Biochemist: The target is a bacterial dodecin domain-containing protein: MSIAKVIEVIAEGDSLEGAVEAAVRDTGRTVREIKQVYVEGIQALVEDNRVVKYRINAKVTFVVE

The starting antibody Fv, numbered sequentially along each chain, is: VH: QVQLVQSGAEVKKPGASVKVSCKASGYTSTKYLIHWVRQAPGQGLEWMGRILDNNFPIKYAPRLQDRVTMTRDTSTSTVYMELSSLRSEDTAVYYCARTYGFTIGSLFREVYWGQGTTVTVSS VL: DVVMTQSPLSLPVTLGQPASISCKSSQSLDLGEDLTLLNWFQQRPGQSPRRLIYKASNRDSGVPDRFSGSGSGTDFTLKISRVEAEDVGVYYCMQILNMRWTFGQGTRLEIK

Here is the predicted structure of the unmutated complex.
């Protein structure tokens, strides 16, 4: 029987796609069959009027057999 | 080396608000989650919520979400917890606690606690 | 909401004897084969809480090996193999699912 579970994570990257990939990579070290990432929030960290990093709050959905 | 120092004891009347501070020594980073936990006299621990940054997800315990507000002042490395519409049952020791919250595995890294702040609500 | 239930709530123990505390959650805390979102905390009189066990069975740094945790799913146990005087305090299980914390009611351990 397959059950979908959702966990909340926080991740960072030099780009939005990098932050999402970081969330997947981190979660994937512990769980398998990640299916989707829902990004609840995005924060851009700014220094000297330049974006230097992105931080996301995300929900990662994966399947447990 | 990490030390969380909380503001001093407070005495309040019902209906007032209280704002407790939690300052991290040696840190200005927003990479750590700050949790707030309270303990009424003779009672167990109750989680109130957690904050990473002002404009980033703040989670409150459902029982308190209408009355609690958490904020961070990054220039002073201080997190605040404000509880409004105080009642006598809000009399408790209020703790802040720091965790490293970026990765699932790192959620189990060191937990540091503040010394606690006594809030007394009495008429 | 995840409900955490501890038993017993009061635990008088003779020095040198074992102690065992049960904790049950209203839902499974297992997220994978090696990820169980259950911690144990100790609170000595007049002090802030201290984490003893993380991921159900891993001792935190500086925690004596007489403390051990076990269990999975919804049923967890904290054991003290030989109770010492400094073990007096209240013990809490705590879940961290979705980075939200829920504590059990606490078990007050006392030397009789």
């Amino acid at each position: 029987m397959s059950i979908a579970k959702v966990i909340e994570v926080i991740a960072e990257g030099d780009s939005l796609e990098g932050a999402v990939e970081a969330a997947v990579r981190d979660t994937g070290r512990t769980v398998r069959e990640i299916k989707q990432v829902y990004v609840e929030g995005i924060q851009a960290l700014v220094e000297d009027n330049r974006v230097v990093k992105y931080r996301i709050n995300a929900k990662v959905t994966f399947v447990v057999e | 080396q990490v030390q969380l120092v909380q503001s001093g004891a407070e005495v309040k009347k019902p209906g007032a608000s209280v704002k407790v501070s939690c300052k991290a020594s040696g840190y200005t980073s927003t990479k750590y989650l700050i949790h707030w936990v309270r303990q009424a006299p003779g009672q167990g621990l109750e989680w109130m919520g957690r904050i990473l940054d002002n404009n980033f997800p703040i989670k409150y315990a459902p029982r308190l979400q209408d009355r609690v507000t958490m904020t961070r002042d990054t220039s002073t490395s201080t997190v605040y917890m404000e509880l409004s519409s105080l009642r006598s049952e809000d009399t408790a020791v209020y703790y802040c606690a720091r965790t490293y919250g970026f990765t699932i595995g790192s959620l189990f890294r060191e937990v540091y606690w503040g010394q606690g702040t006594t809030v007394t609500v009495s008429s | 909401d995840v409900v955490m239930t501890q038993s017993p709530l009061s635990l008088p123990v003779t020095l040198g004897q074992p102690a065992s505390i049960s904790c049950k959650s209203s839902q499974s805390l297992d997220l994978g084969e090696d990820l169980t979102l259950l911690n144990w905390f100790q609170q000595r009189p007049g002090q802030s809480p201290r984490r003893l066990i993380y991921k159900a069975s891993n001792r935190d740094s500086g925690v004596p090996d007489r403390f051990s945790g076990s269990g999975s799913g919804t049923d967890f146990t904290l054991k003290i193999s030989r109770v010492e005087a400094e073990d007096v305090g209240v013990y809490y299980c705590m879940q961290i699912l979705n980075m939200r914390w829920t504590f059990g009611q606490g078990t007050r351990l006392e030397i009789k």

Structural biologist: Every structure and binding outcome here comes from computation rather than measurement.

Biochemist: What happens with heavy-chain Phe56 to Leu and Phe102 to Leu?

Structural biologist: The pair is predicted to impair binding. Phe56 lies against target Ile10, Gln43, Arg55, Ile56 and Asn57, while Phe102 meets target Ile10 and Glu12. Leucines probably cover less of this strand surface than rings do, but the variant cannot be placed reliably.

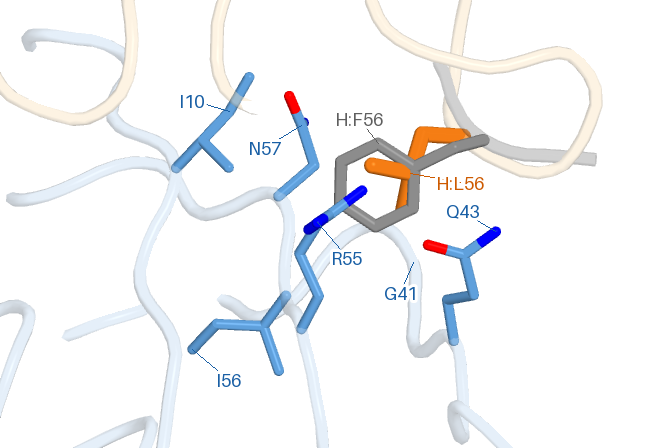
Heavy-chain Phe56 to Leu, old side chain gray and new orange, with target residues including Ile10, Gln43 and Arg55 in blue. Only one of the repeated predictions is pictured each time, with dashes for its possible hydrogen bonds; the discussion ignores those that don't recur across predictions.

Biochemist: And heavy-chain Asp53 to Thr with Pro57 to Asn?

Structural biologist: Predicted binding is reduced. Asp53 hydrogen-bonds to target Gln43, and Pro57 only grazes target Asn57. Disturbing that bond could matter, though the new pose is too uncertain to tell.

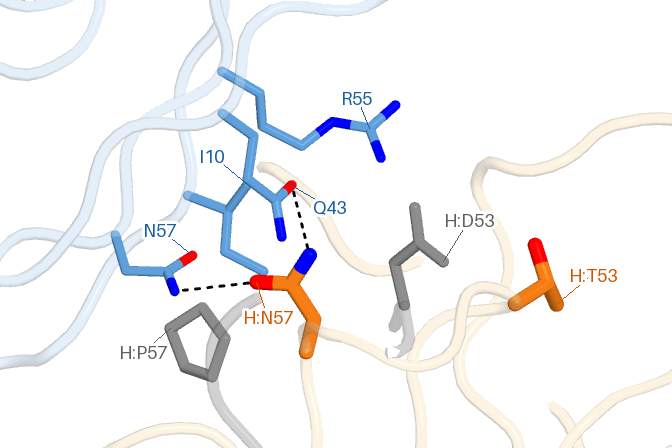
Heavy-chain Pro57 to Asn and Asp53 to Thr, with target Ile10, Gln43, Arg55 and Asn57.

Biochemist: What about heavy-chain Phe56 to Leu with Gly101 to Leu?

Structural biologist: This is also predicted to impair binding. The Phe56 ring goes again, and a bulky side chain replaces a glycine that just reaches target Ile10. Lost packing and crowding are both plausible, with no dependable structure to decide between them.

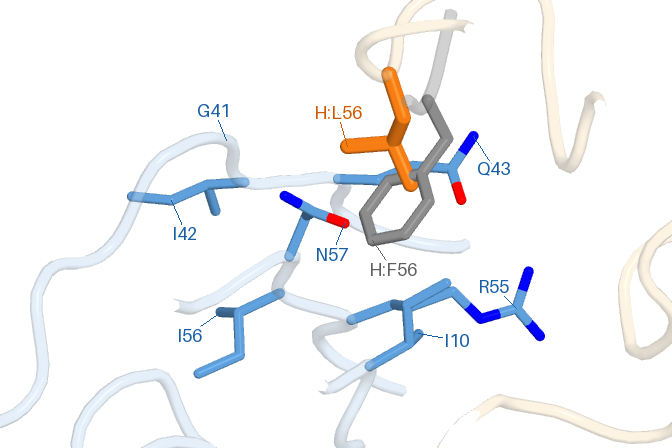
Heavy-chain Phe56 to Leu, with target Ile10, Ile42, Gln43 and Arg55.

Biochemist: How do heavy-chain Gly101 to Ala and light-chain Gly32 to Ser fare?

Structural biologist: They are predicted to improve binding, and this variant replaces the starting design as the baseline. Ser32 hydrogen-bonds to the backbone of target Thr30, where glycine makes no lasting contact, while Ala101 still only brushes target Ile10. Heavy-chain Thr30 also gains a backbone hydrogen bond to target Arg55. These bonds may outweigh a lost salt bridge between heavy-chain Arg50 and target Glu8.

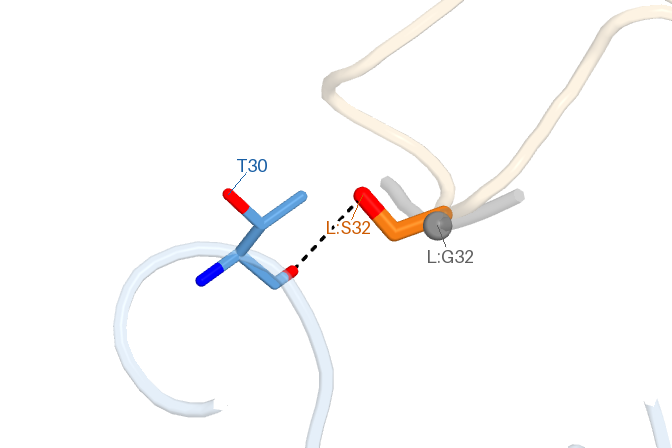
Light-chain Gly32 to Ser, with target Thr30.

Biochemist: Next, heavy-chain Leu33 to Arg and Ala101 to Val, plus light-chain Ser32 to Tyr?

Structural biologist: Predicted binding is sharply reduced. Both heavy-chain positions border target Ile10, where charge or extra bulk may fit poorly, and the serine that bonds to target Thr30 is gone. Without a trustworthy pose, the cause stays open.

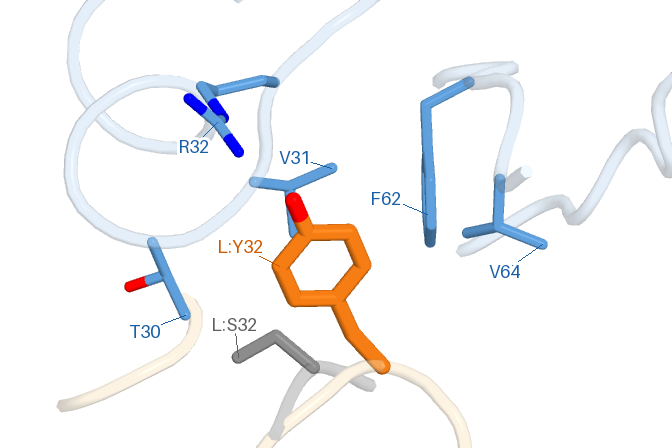
Light-chain Ser32 to Tyr, with target Thr30, Val31 and Phe62.

Biochemist: What of heavy-chain Ile104 to Gln with light-chain Ser32 to Asn?

Structural biologist: That variant is predicted to impair binding. Ile104 nestles against target Ile7, Val9 and Thr27, and its backbone bonds to target Asp26; glutamine turns to target Arg29 instead. Asn32 keeps the bond to target Thr30, so leaving the hydrophobic patch seems the likelier cost.

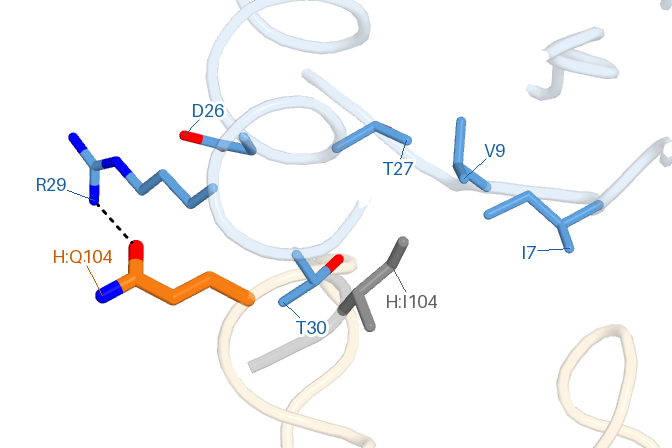
Heavy-chain Ile104 to Gln, with target Ile7, Val9, Thr27 and Arg29.

Biochemist: And heavy-chain Pro57 to Gly with light-chain Leu35 to Asp and Met99 to Leu?

Structural biologist: Predicted binding is improved, and all three swaps join the baseline. Asp35 still rests on target Thr30, and Leu99 keeps target Val9 and Ile10 while releasing Glu8. Heavy-chain Arg50 replaces heavy-chain Lys59 in pairing with that glutamate, and heavy-chain Phe56 shifts from target Ile10 to Ile42. Glycine may let its loop settle differently, but no swap can be credited alone.

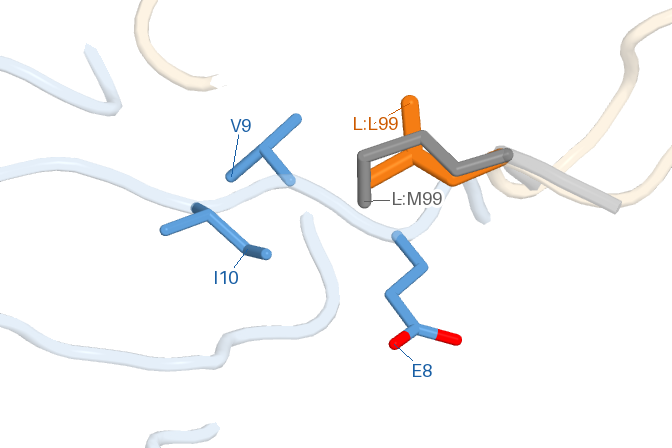
Light-chain Met99 to Leu, with target Glu8, Val9 and Ile10.

Biochemist: What do light-chain Asp30 to Glu and Leu31 to Phe do?

Structural biologist: They are predicted to impair binding severely. Glu30 retains the backbone hydrogen bond to target Lys5, while position 31 trades target Thr30 for Ile7 and Phe62. Those are reasonable partners for a ring, so the contacts don't explain the drop.

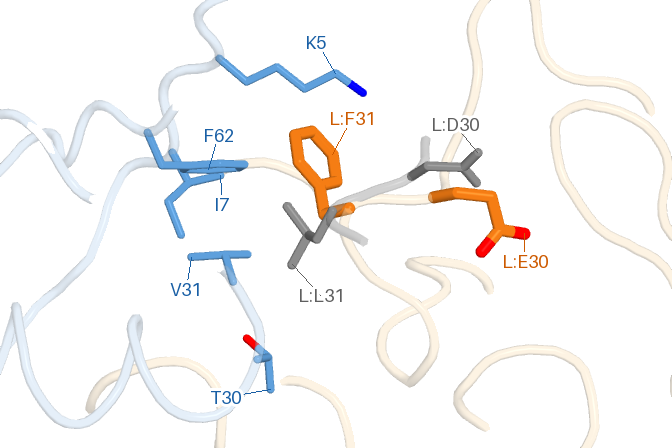
Light-chain Leu31 to Phe and Asp30 to Glu, with target Lys5, Ile7, Thr30 and Phe62.

Biochemist: How about heavy-chain Thr30 to Asp with Gly105 to Glu?

Structural biologist: Predicted binding is essentially unchanged, so the baseline stays. Position 30 exchanges its hydrogen bonds to target Arg55 for a salt bridge, perhaps an even trade. Neither residue at 105 engages the target consistently.

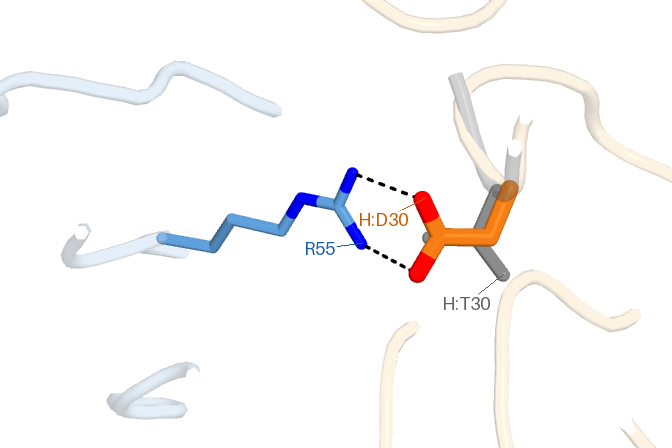
Heavy-chain Thr30 to Asp, with target Arg55.

Biochemist: And heavy-chain Thr30 to Asp with Val111 to Ile?

Structural biologist: Again predicted binding is about the same, and neither swap is kept. Asp30 makes both the backbone bond and the salt bridge to target Arg55, but heavy-chain Lys31 now brings a positive charge near that arginine, possibly offsetting any gain. Position 111 stays off the interface.

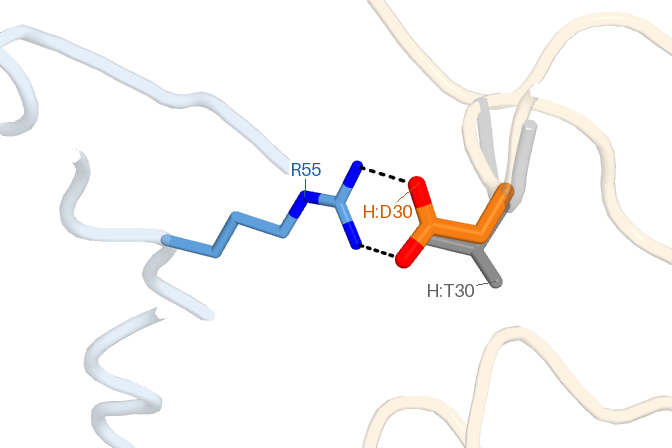
Heavy-chain Thr30 to Asp beside target Arg55.

Biochemist: What follows from heavy-chain Asn54 to Tyr and light-chain Arg100 to Lys?

Structural biologist: Together they are predicted to impair binding. Position 54 skims target Gln43 either way, and Lys100 loses arginine's faint contact with target Glu8. Heavy-chain Asp53 even gains a salt bridge to target Arg55, so the contacts offer no clear explanation.

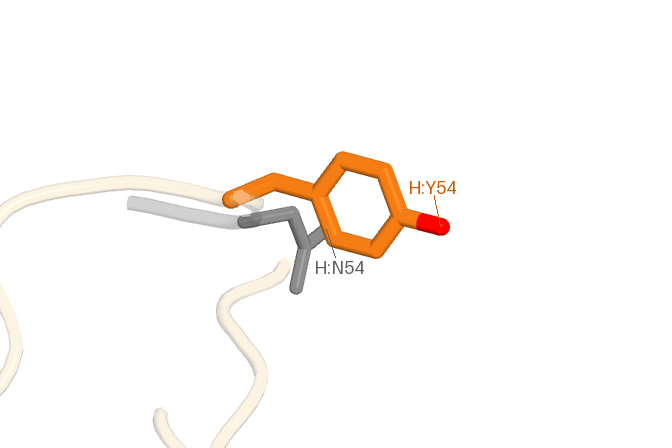
Heavy-chain Asn54 to Tyr, with no target residue near enough to draw.

Biochemist: Then heavy-chain Asp53 to Trp with Phe56 to Leu?

Structural biologist: Predicted binding is greatly reduced. Trp53 leans on target Gln43 and Arg55 but lacks aspartate's hydrogen bond. Leu56 picks up target Gly41 while giving up Ile42, Arg55 and Ile56, and heavy-chain Thr30 loses its backbone bond to target Arg55. Added bulk at 53 apparently cannot replace these interactions.

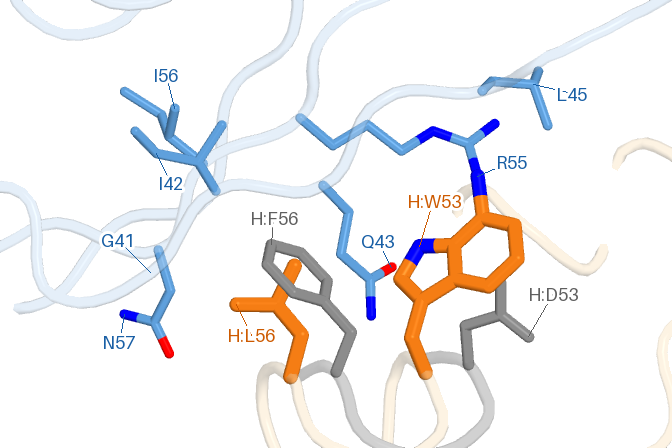
Heavy-chain Phe56 to Leu and Asp53 to Trp, with target Gly41, Gln43, Arg55 and Asn57.

Biochemist: What about heavy-chain Arg50 to His and Asp53 to Leu, with light-chain Leu99 to Ile?

Structural biologist: This set is predicted to impair binding strongly. The shorter His50 loses the salt bridge to target Glu8, although heavy-chain Lys59 takes it up. Leu53 rests on target Arg55 and cannot bond to target Gln43. Ile99, branching closer to the backbone, loses the snug fit on target Val9 and Ile10. Any of these could contribute.

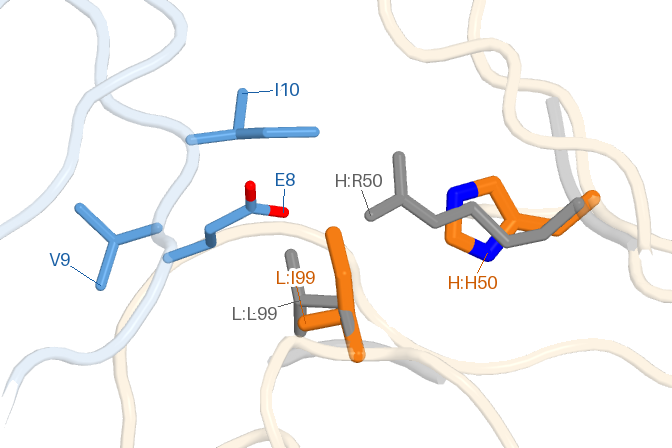
Light-chain Leu99 to Ile and heavy-chain Arg50 to His, with target Glu8, Val9 and Ile10.

Biochemist: And heavy-chain Ile104 to Tyr with light-chain Asp35 to Tyr?

Structural biologist: Predicted binding is roughly unchanged, and the baseline stands. Tyr104 keeps target Val9, exchanges target Thr27 and Thr30 for Ile7, and hydrogen-bonds to the backbone of target Glu8. Tyr35 lies on target Thr30 as aspartate does. Both sites seem to have room for a ring.

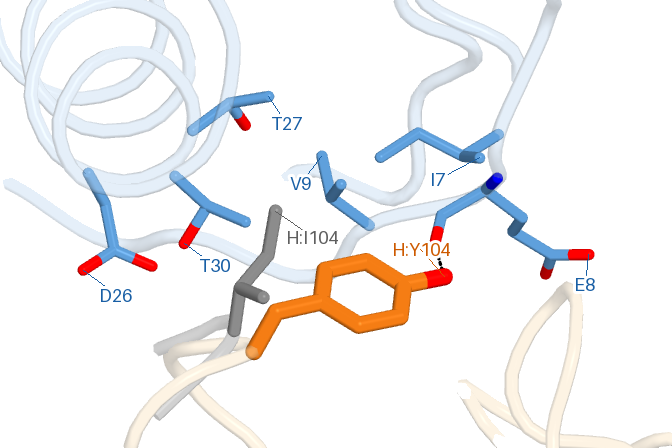
Heavy-chain Ile104 to Tyr, with target Ile7, Glu8, Val9 and Thr27.

Biochemist: How does heavy-chain Gly57 to Pro with Thr99 to Ala compare?

Structural biologist: It is predicted to impair binding. Neither position has much direct contact, but heavy-chain Phe56 slides back from target Ile42 to Ile10, and heavy-chain Thr30 loses its backbone bond to target Arg55. That fits an effect of proline on loop shape, though Ala99 may share responsibility.

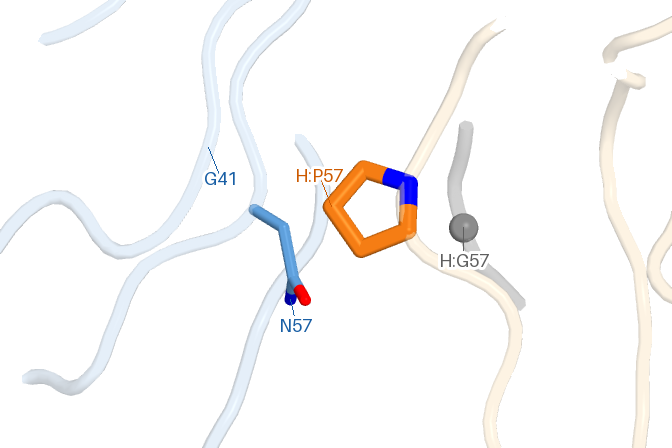
Heavy-chain Gly57 to Pro, with the old binder overlaid on the new pose, and target Gly41 and Asn57.

Biochemist: What happens with heavy-chain Phe56 to Tyr and Phe102 to Asn?

Structural biologist: Predicted binding is much reduced. Phe102 spans target Ile10, Ala11, Glu12 and Arg55, a surface that a small polar asparagine is unlikely to cover. The added hydroxyl at 56 might also fit badly, but the variant's placement is too doubtful to judge.

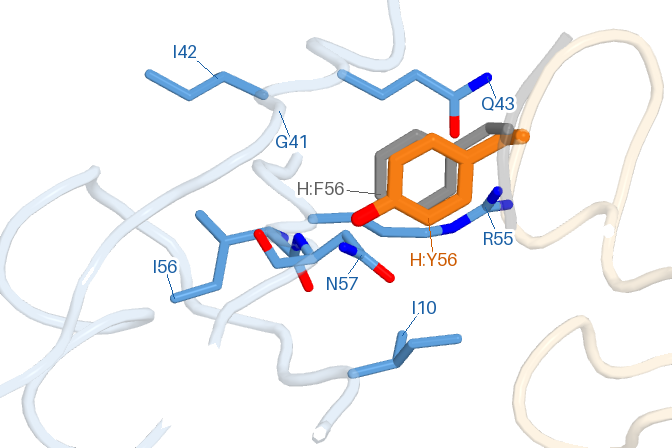
Heavy-chain Phe56 to Tyr, with target Ile42, Gln43, Arg55 and Asn57.

Biochemist: And heavy-chain Ser29 to Phe with Ile104 to Leu?

Structural biologist: These swaps are predicted to improve binding, and both enter the baseline. Leu104 keeps target Thr27 and Thr30 but leaves Val9, while neighbouring heavy-chain Thr103 gains a backbone-to-backbone hydrogen bond with target Ile10. Heavy-chain Asp53 adds packing on target Gln43, though heavy-chain Thr30 loses its side-chain bond to target Arg55. Position 29 has no stable target contact before or after, so any effect there is presumably indirect.

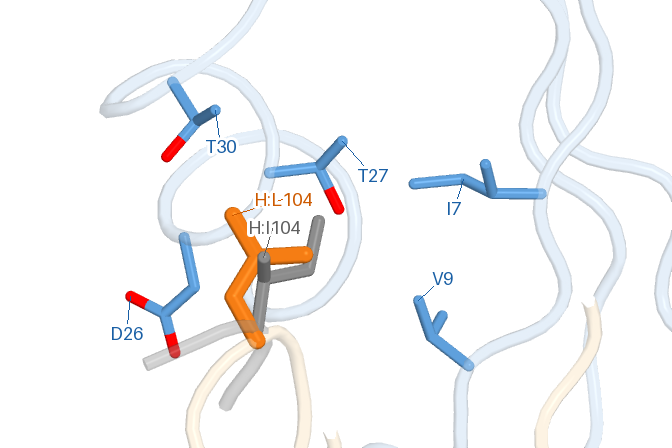
Heavy-chain Ile104 to Leu, with target Val9, Thr27 and Thr30.

Biochemist: What about heavy-chain Asp53 to Ser with Gly105 to Glu?

Structural biologist: Predicted binding is reduced. Ser53 preserves the hydrogen bond to target Gln43 but not the packing, and Glu105 finds no steady partner. Since Glu105 also appears in a neutral variant, serine is the likelier cause.

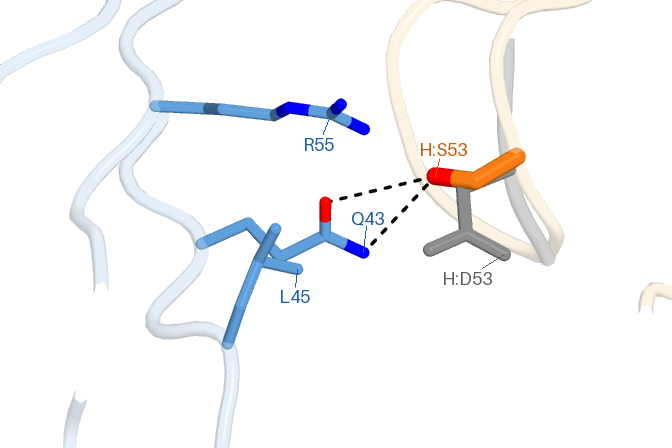
Heavy-chain Asp53 to Ser, with target Gln43, Leu45 and Arg55.

Biochemist: Which design comes out best overall?

Structural biologist: The current baseline, which carries heavy-chain Ser29 to Phe, Pro57 to Gly, Gly101 to Ala and Ile104 to Leu, with light-chain Gly32 to Ser, Leu35 to Asp and Met99 to Leu. Its predicted binding is greatly improved over the start, and its interface is modelled with moderate confidence.

Its sequence is: VH: QVQLVQSGAEVKKPGASVKVSCKASGYTFTKYLIHWVRQAPGQGLEWMGRILDNNFGIKYAPRLQDRVTMTRDTSTSTVYMELSSLRSEDTAVYYCARTYAFTLGSLFREVYWGQGTTVTVSS VL: DVVMTQSPLSLPVTLGQPASISCKSSQSLDLSEDDTLLNWFQQRPGQSPRRLIYKASNRDSGVPDRFSGSGSGTDFTLKISRVEAEDVGVYYCMQILNLRWTFGQGTRLEIK

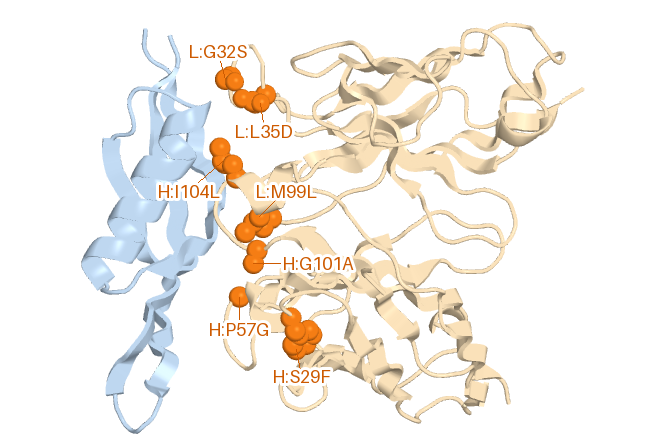
The whole final complex, target pale blue and binder pale orange, with side chains that differ from the start as orange spheres.

Biochemist: So what does this target want from a binder?

Structural biologist: The predictions favor hydrophobic cover of its strands: phenylalanines at heavy-chain 56 and 102, with leucines at heavy-chain 52 and light-chain 99, around target Val9, Ile10 and Ile42. Heavy-chain 104 suits a largely nonpolar side chain, with leucine meeting the target helix at Thr27 and Thr30.

Polar contacts surround this core. Heavy-chain Arg50 pairs with target Glu8, heavy-chain Lys31 with target Glu12, and heavy-chain Asp53 with target Gln43, while the backbone of heavy-chain Thr103 bonds to target Ile10. Small residues are favored at heavy-chain 57 and 101 and light-chain 32.

The predictions discourage replacing either phenylalanine or heavy-chain Asp53, enlarging heavy-chain 101 beyond alanine, or putting glutamine at heavy-chain 104, and an added salt bridge to target Arg55 brings no evident gain. Because every variant combines swaps, each preference for a single position remains an inference.